The target is the Clp R domain of the chaperone protein ClpB from Meiothermus ruber.

Target sequence: LERYTEQARQAIAQSQVLARESAHSKIDLPHLAAVMLRDAAGLPAKIVQKAGQNPQNIYQAAQSELGRLPKVSGTEGGQYLSSRLASALGRAEKLADELKDRFVALDTLLLALAETGYGGLQASAVRQALQEIRGGRTVNSEHAE

Starting minibinder sequence: MINIYAAAVKLHEERGEDFTIEAMARYRRVAIEVFGENFSFELTPEEVEKLNKRYREELKRLAQ

Predicted complex (target, then binder):
Amino acid sequence: LERYTEQARQAIAQSQVLARESAHSKIDLPHLAAVMLRDAAGLPAKIVQKAGQNPQNIYQAAQSELGRLPKVSGTEGGQYLSSRLASALGRAEKLADELKDRFVALDTLLLALAETGYGGLQASAVRQALQEIRGGRTVNSEHAE
Amino acid sequence: MINIYAAAVKLHEERGEDFTIEAMARYRRVAIEVFGENFSFELTPEEVEKLNKRYREELKRLAQ
């Protein structure tokens, strides 16, 4: 995770903690969505709102899915990336390249999630909101957020 | 075209191994070795096989 900003690494780490605490074997898109959108004042929620969607609805969809995931015993929770999440992380790294960022930022993680269609996120609207908020700024430090 | 980390997940599934955050980081480092720091995160099947061949060699080395 050397390529991620501190905030993006924290979102991924908190997704792992959530999967472990929930006794879910895999870290999956609903874990990342819940972590990124649980703070209504956070940057991901503001981007979703600017994109014309309701971040609370997406957060609630993630919470509902989390409640239906199978549980494992002991220390096996949160050990594995799901295929969906692994693919989204790869996409986020490519998006950072396209934006000319040196680091994968939290807003870029959200865009990668939106490109999966998770929770009904509209990727084109999220991309536009991200660009408007950035105003052409690139991410050149792991602490840029 | 194949997402690089989807390829990594598939390889680990074929080996009966779990795909962890550490495995993702290791796979990425090998990708840099094979393709350079500006490698594409979307690969042809031929590029995936080239990467996986080198990655399997790395896994054998680490198992020693």

All structures and binding effects described here are computed predictions, not measurements.

The first design makes the substitution N3→S in a binder loop, where the asparagine rests against target S87 and hydrogen-bonds to its backbone. In summary, the prediction is a large setback. The variant cannot be placed on the target with confidence, but serine may be too short to reach that backbone. The starting design remains the parent sequence, on which the next substitution is made.

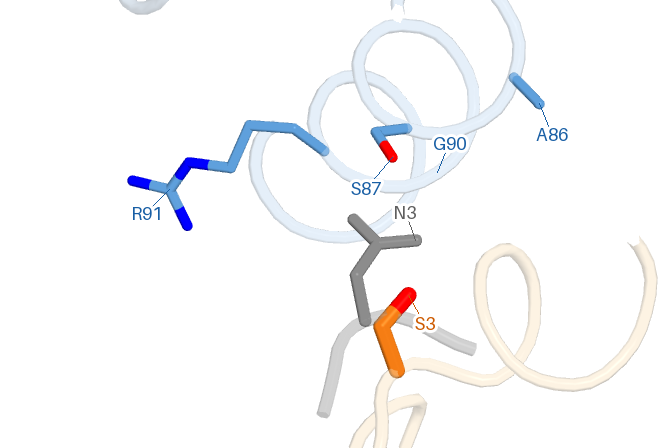
N3→S near target S87 and G90, with the old side chain in gray, the new one in orange and target residues in blue. Each close-up shows one of several predicted models, with close polar atoms joined by dashes; the text counts only contacts that most of the models share.

In the binder's second helix, I21→V changes a residue that touches target L1 and L81. Predicted binding after the substitution is reduced. No reliable pose emerges, though valine's one fewer carbon plausibly leaves less nonpolar surface to meet the two leucines.

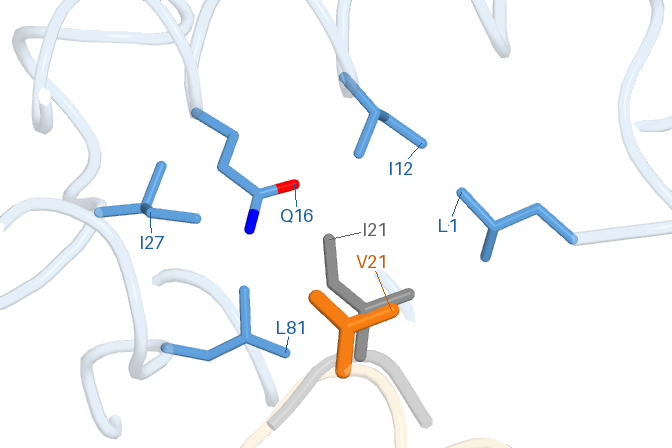
I21→V among target L1, I12, I27 and L81.

Y5→Q replaces a tyrosine in the binder's first helix that lies against target A86, L89 and G90 and hydrogen-bonds to E93. The binder is now expected to bind far less readily. Its new contacts are uncertain. Glutamine can form hydrogen bonds, but it probably cannot replace a flat ring lying over the small residues of the target helix.

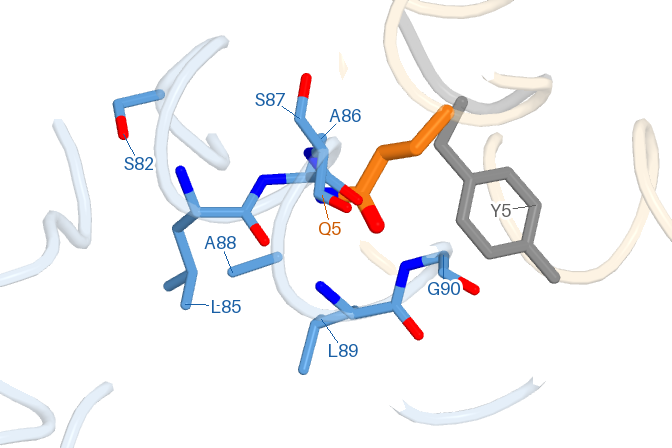
Y5→Q laid onto the parent's pose, beside target A86, L89 and G90.

Binder R28, in the second helix, presses against target E93 and forms a salt bridge with it, while sitting near the like charge of target R3. The next design tests R28→F, and the prediction places it far below the parent sequence. There is no dependable pose to inspect, but losing the salt bridge may cost more than removing the repulsion gains.

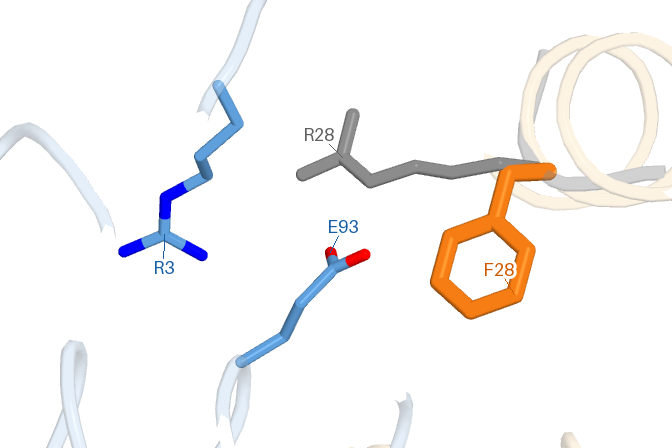
R28→F laid onto the parent's pose, with target R3 and E93.

I21→H puts a histidine where the binder's isoleucine meets target L1 and L81. With this modification, computed affinity falls sharply. The binding geometry is unresolved; a likely difficulty is that histidine's polar ring is a poor partner for leucines.

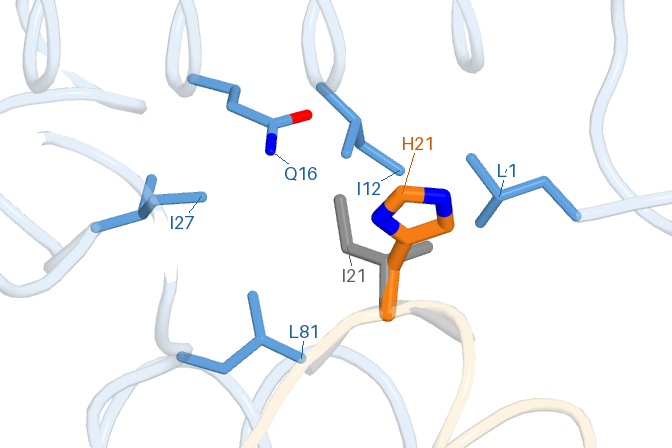
I21→H overlaid on the parent's pose, among target L1, I12, Q16 and L81.

F19→A alters a binder loop residue that contacts target L81 and A86 and shares a backbone hydrogen bond with L81. The predicted result is a setback, and the model does not settle on a placement. Alanine retains the backbone groups needed for that bond, which suggests that the ring itself contributes.

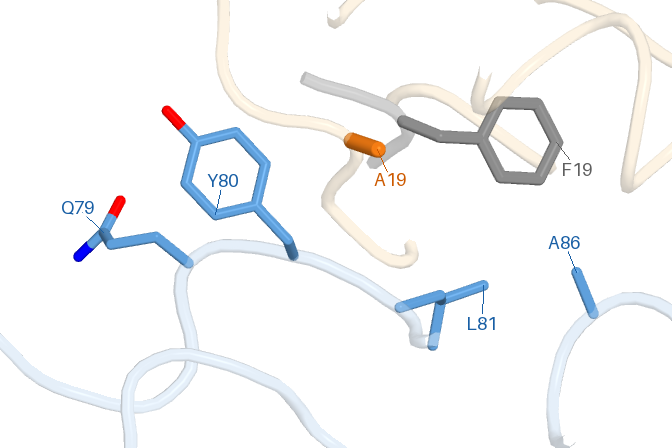
F19→A beside target Y80, L81 and A86.

In the binder's first helix, V9→I adds a carbon to a side chain touching target S83. Modelled binding to the target is reduced. The extra bulk may crowd a close contact, although without a trustworthy pose this is only a guess.

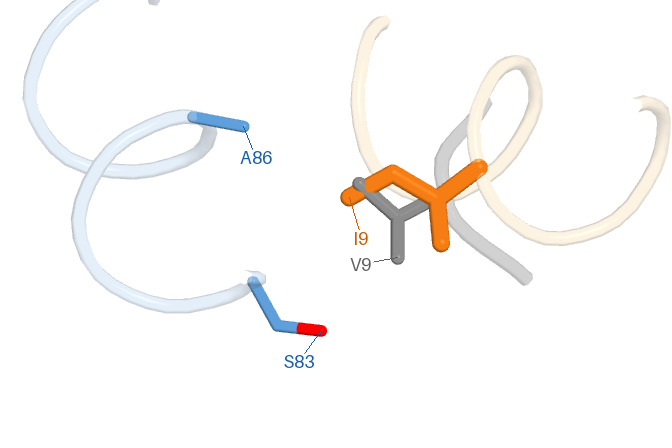
V9→I with target S83 and A86.

R28→Y exchanges the binder arginine that pairs with target E93 for an aromatic ring bearing a hydroxyl. This design is predicted to bind much less readily, and its position on the target is uncertain. Tyrosine and phenylalanine both remove the positive charge, so the charge may be what matters, though a rigid ring could also fit poorly here.

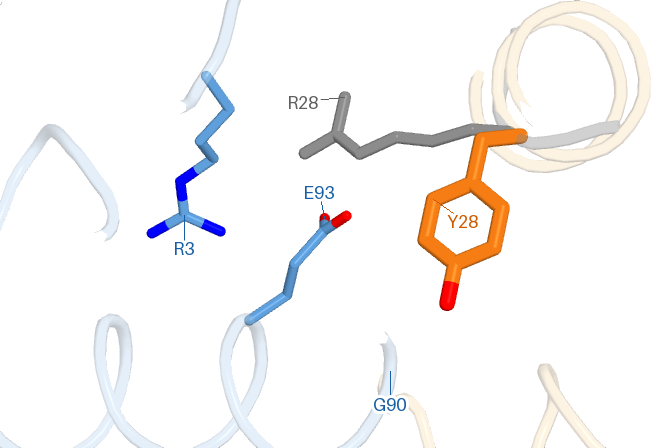
R28→Y overlaid on the parent's pose, near target R3, G90 and E93.

I21→W brings a tryptophan to the binder position that touches target L1 and L81. The prediction puts it far above the parent sequence. W21 keeps the contact with target L81 and reaches I12, I27 and L89, while binder T20 comes to rest on target Y80. Binder Y5 loses its hydrogen bond to target E93, and binder M24 and R28 ease away from target L81 and E93, respectively, though the salt bridge survives. The large, mostly nonpolar ring system probably fills a hydrophobic pocket that isoleucine only partly occupies and that smaller valine and polar histidine suit even less. W21 is carried forward.

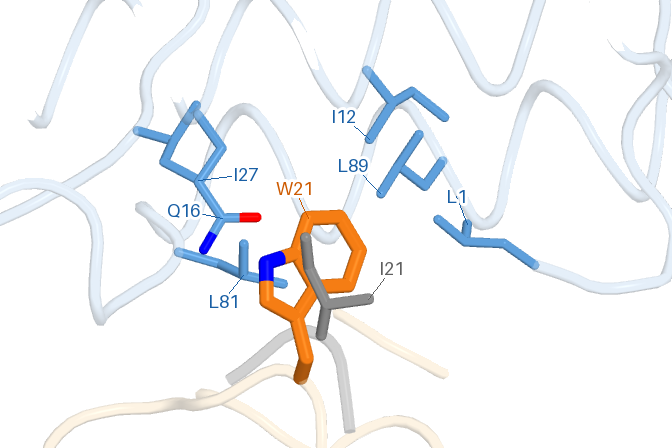
I21→W among target I12, Q16, I27, L81 and L89.

On this new parent, D18→G removes a binder loop side chain that leans on target Y80. Predicted affinity rises. Glycine makes almost no contact with Y80, so the contacts do not explain the gain; its backbone freedom may let the loop sit more comfortably. G18 joins W21 in the parent sequence.

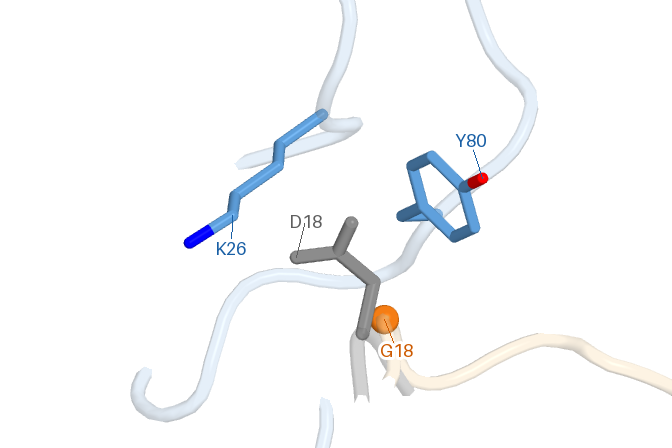
D18→G with target K26 and Y80.

In the same binder loop, T20→M lengthens the residue resting on target Y80. The computed outcome is a large setback. Methionine touches target I27 and Q79 as well as Y80, and the binder shifts. Its F19 leaves target A86, and its N3 trades its packing and backbone hydrogen bond at target S87 for a bond to that serine's side chain. Binder Y5 and W21 pick up target S87 and L1, respectively. The longer side chain seems to win its contacts by disturbing more useful ones.

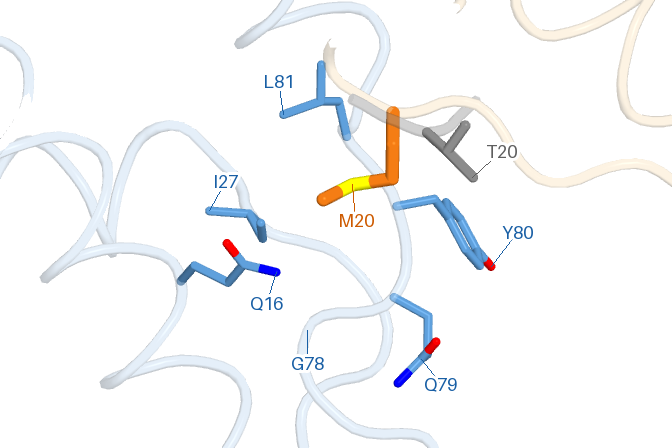
T20→M beside target I27, Q79 and Y80.

N3→S is now tested alongside G18 and W21, again replacing the binder asparagine that bonds to the backbone of target S87. Binding is predicted to be reduced. Serine only grazes S87, binder E42 loses a salt bridge to target R91, and binder W21 gains contact with target L1. Both tests of this substitution fit the idea that asparagine's reach matters.

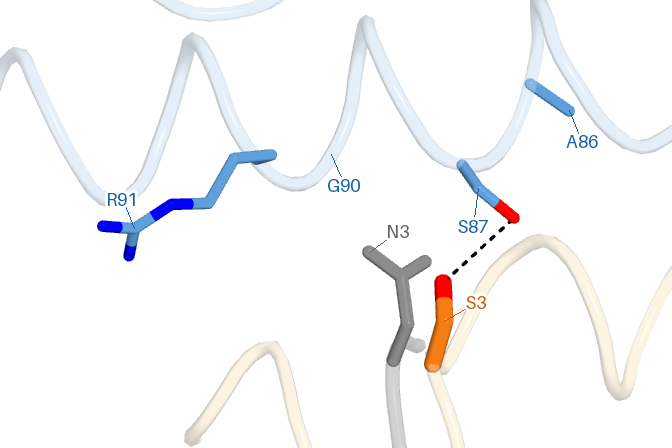
N3→S with target A86, S87, G90 and R91.

F19→M swaps the binder ring lying on target L81 and A86 for a flexible nonpolar chain. The binder is now expected to engage the target far less readily. Methionine preserves the backbone hydrogen bond with L81 but loses both packing contacts. Binder M24 regains target L81, while binder W21 loses a hydrogen bond that it makes to target Q16 in the parent. As with alanine, the backbone alone appears insufficient.

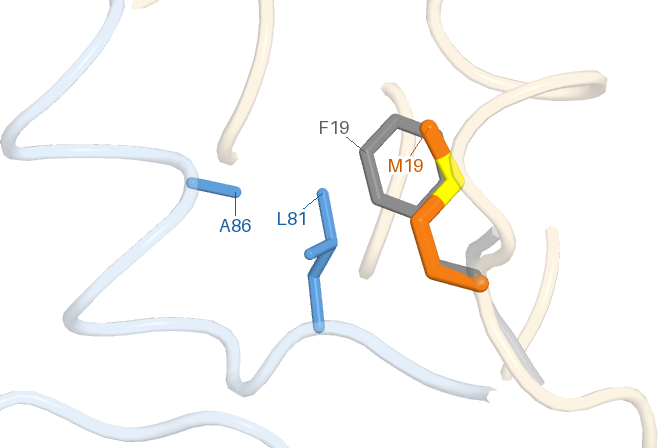
F19→M next to target L81 and A86.

T20→S keeps the hydroxyl and removes the methyl group of the binder residue that contacts target Y80. The calculation ranks it far below the parent sequence. Serine scarcely reaches target Q79 and Y80. Taken with the methionine result, this suggests that threonine's compact, branched shape meets Y80 without displacing the binder.

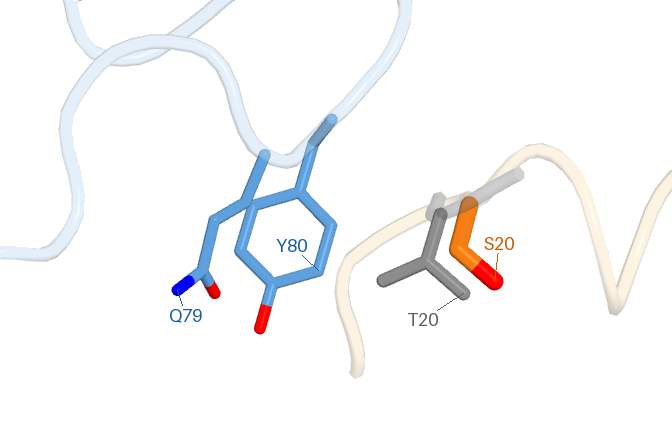
T20→S with target Q79 and Y80.

F19→I places a branched aliphatic side chain where the binder's phenylalanine meets target L81 and A86. Modelled affinity drops steeply, and no convincing pose is found. Since alanine, methionine and isoleucine all fall short, the site probably favors the ring's shape as well as its nonpolar character.

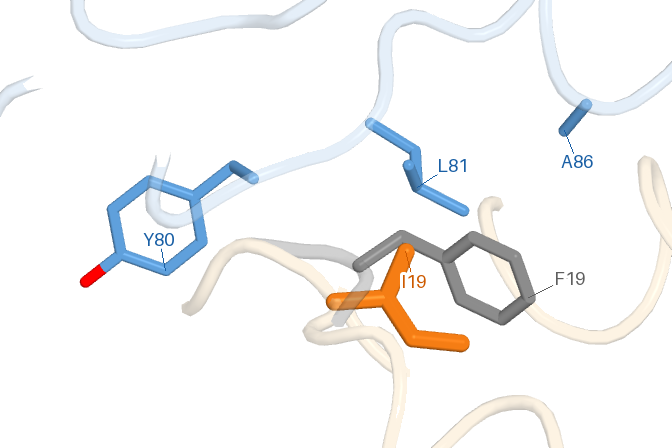
F19→I near target Y80, L81 and A86.

F41→Y adds a hydroxyl to a binder loop residue whose ring lies against target E93 and K94. The prediction is an improvement. Tyrosine keeps those contacts, touches target G90 and hydrogen-bonds to target R3 and E93. Elsewhere, binder Y5 settles against target E93 and binder W21 against target L1, while binder E42 gives up its salt bridge with target R91. The hydroxyl likely helps by engaging nearby charged groups without sacrificing ring packing. Y41 is kept.

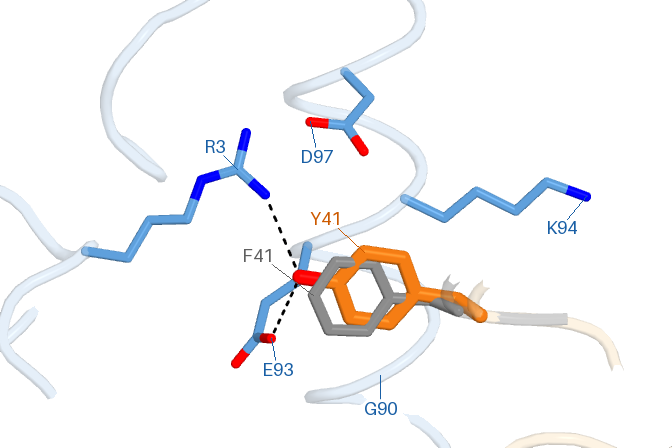
F41→Y among target R3, G90, E93 and K94.

The best design overall combines D18→G, I21→W and F41→Y. It ranks far above the start in predicted binding, and its interface is modelled with confidence.

Final sequence: MINIYAAAVKLHEERGEGFTWEAMARYRRVAIEVFGENFSYELTPEEVEKLNKRYREELKRLAQ

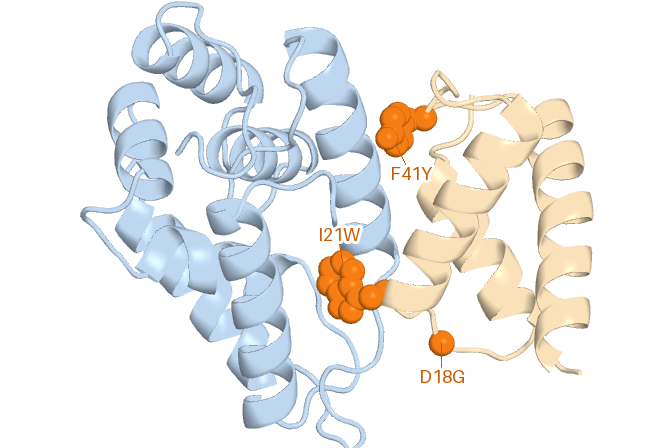
The whole final complex, with the target in pale blue, the binder in pale orange and the substitutions D18→G, I21→W and F41→Y as orange spheres.

For this target, the predictions favor a large, mostly nonpolar aromatic residue at binder position 21. Tryptophan there contacts target L1, I12, I27, L81 and L89 and hydrogen-bonds to Q16. In the preceding binder loop, they favor glycine at 18, a phenylalanine ring at 19 against target L81 and A86, and a compact threonine at 20 against target Y80.

Along the target helix running from S83 to K94, the preferred binder offers valine at 9 to S83, asparagine at 3 to the backbone of S87, and tyrosine at 5 to A86, L89 and G90. Target E93 gathers polar partners: in the final model it accepts hydrogen bonds from binder Y5 and Y41 and pairs with the positive charge of binder R28.

On the binder, the predictions argue against removing the rings at 5 and 19, replacing the arginine at 28 with an aromatic residue, shortening 3 or 20 to serine, lengthening 9 or 20, and putting a smaller or more polar side chain at 21.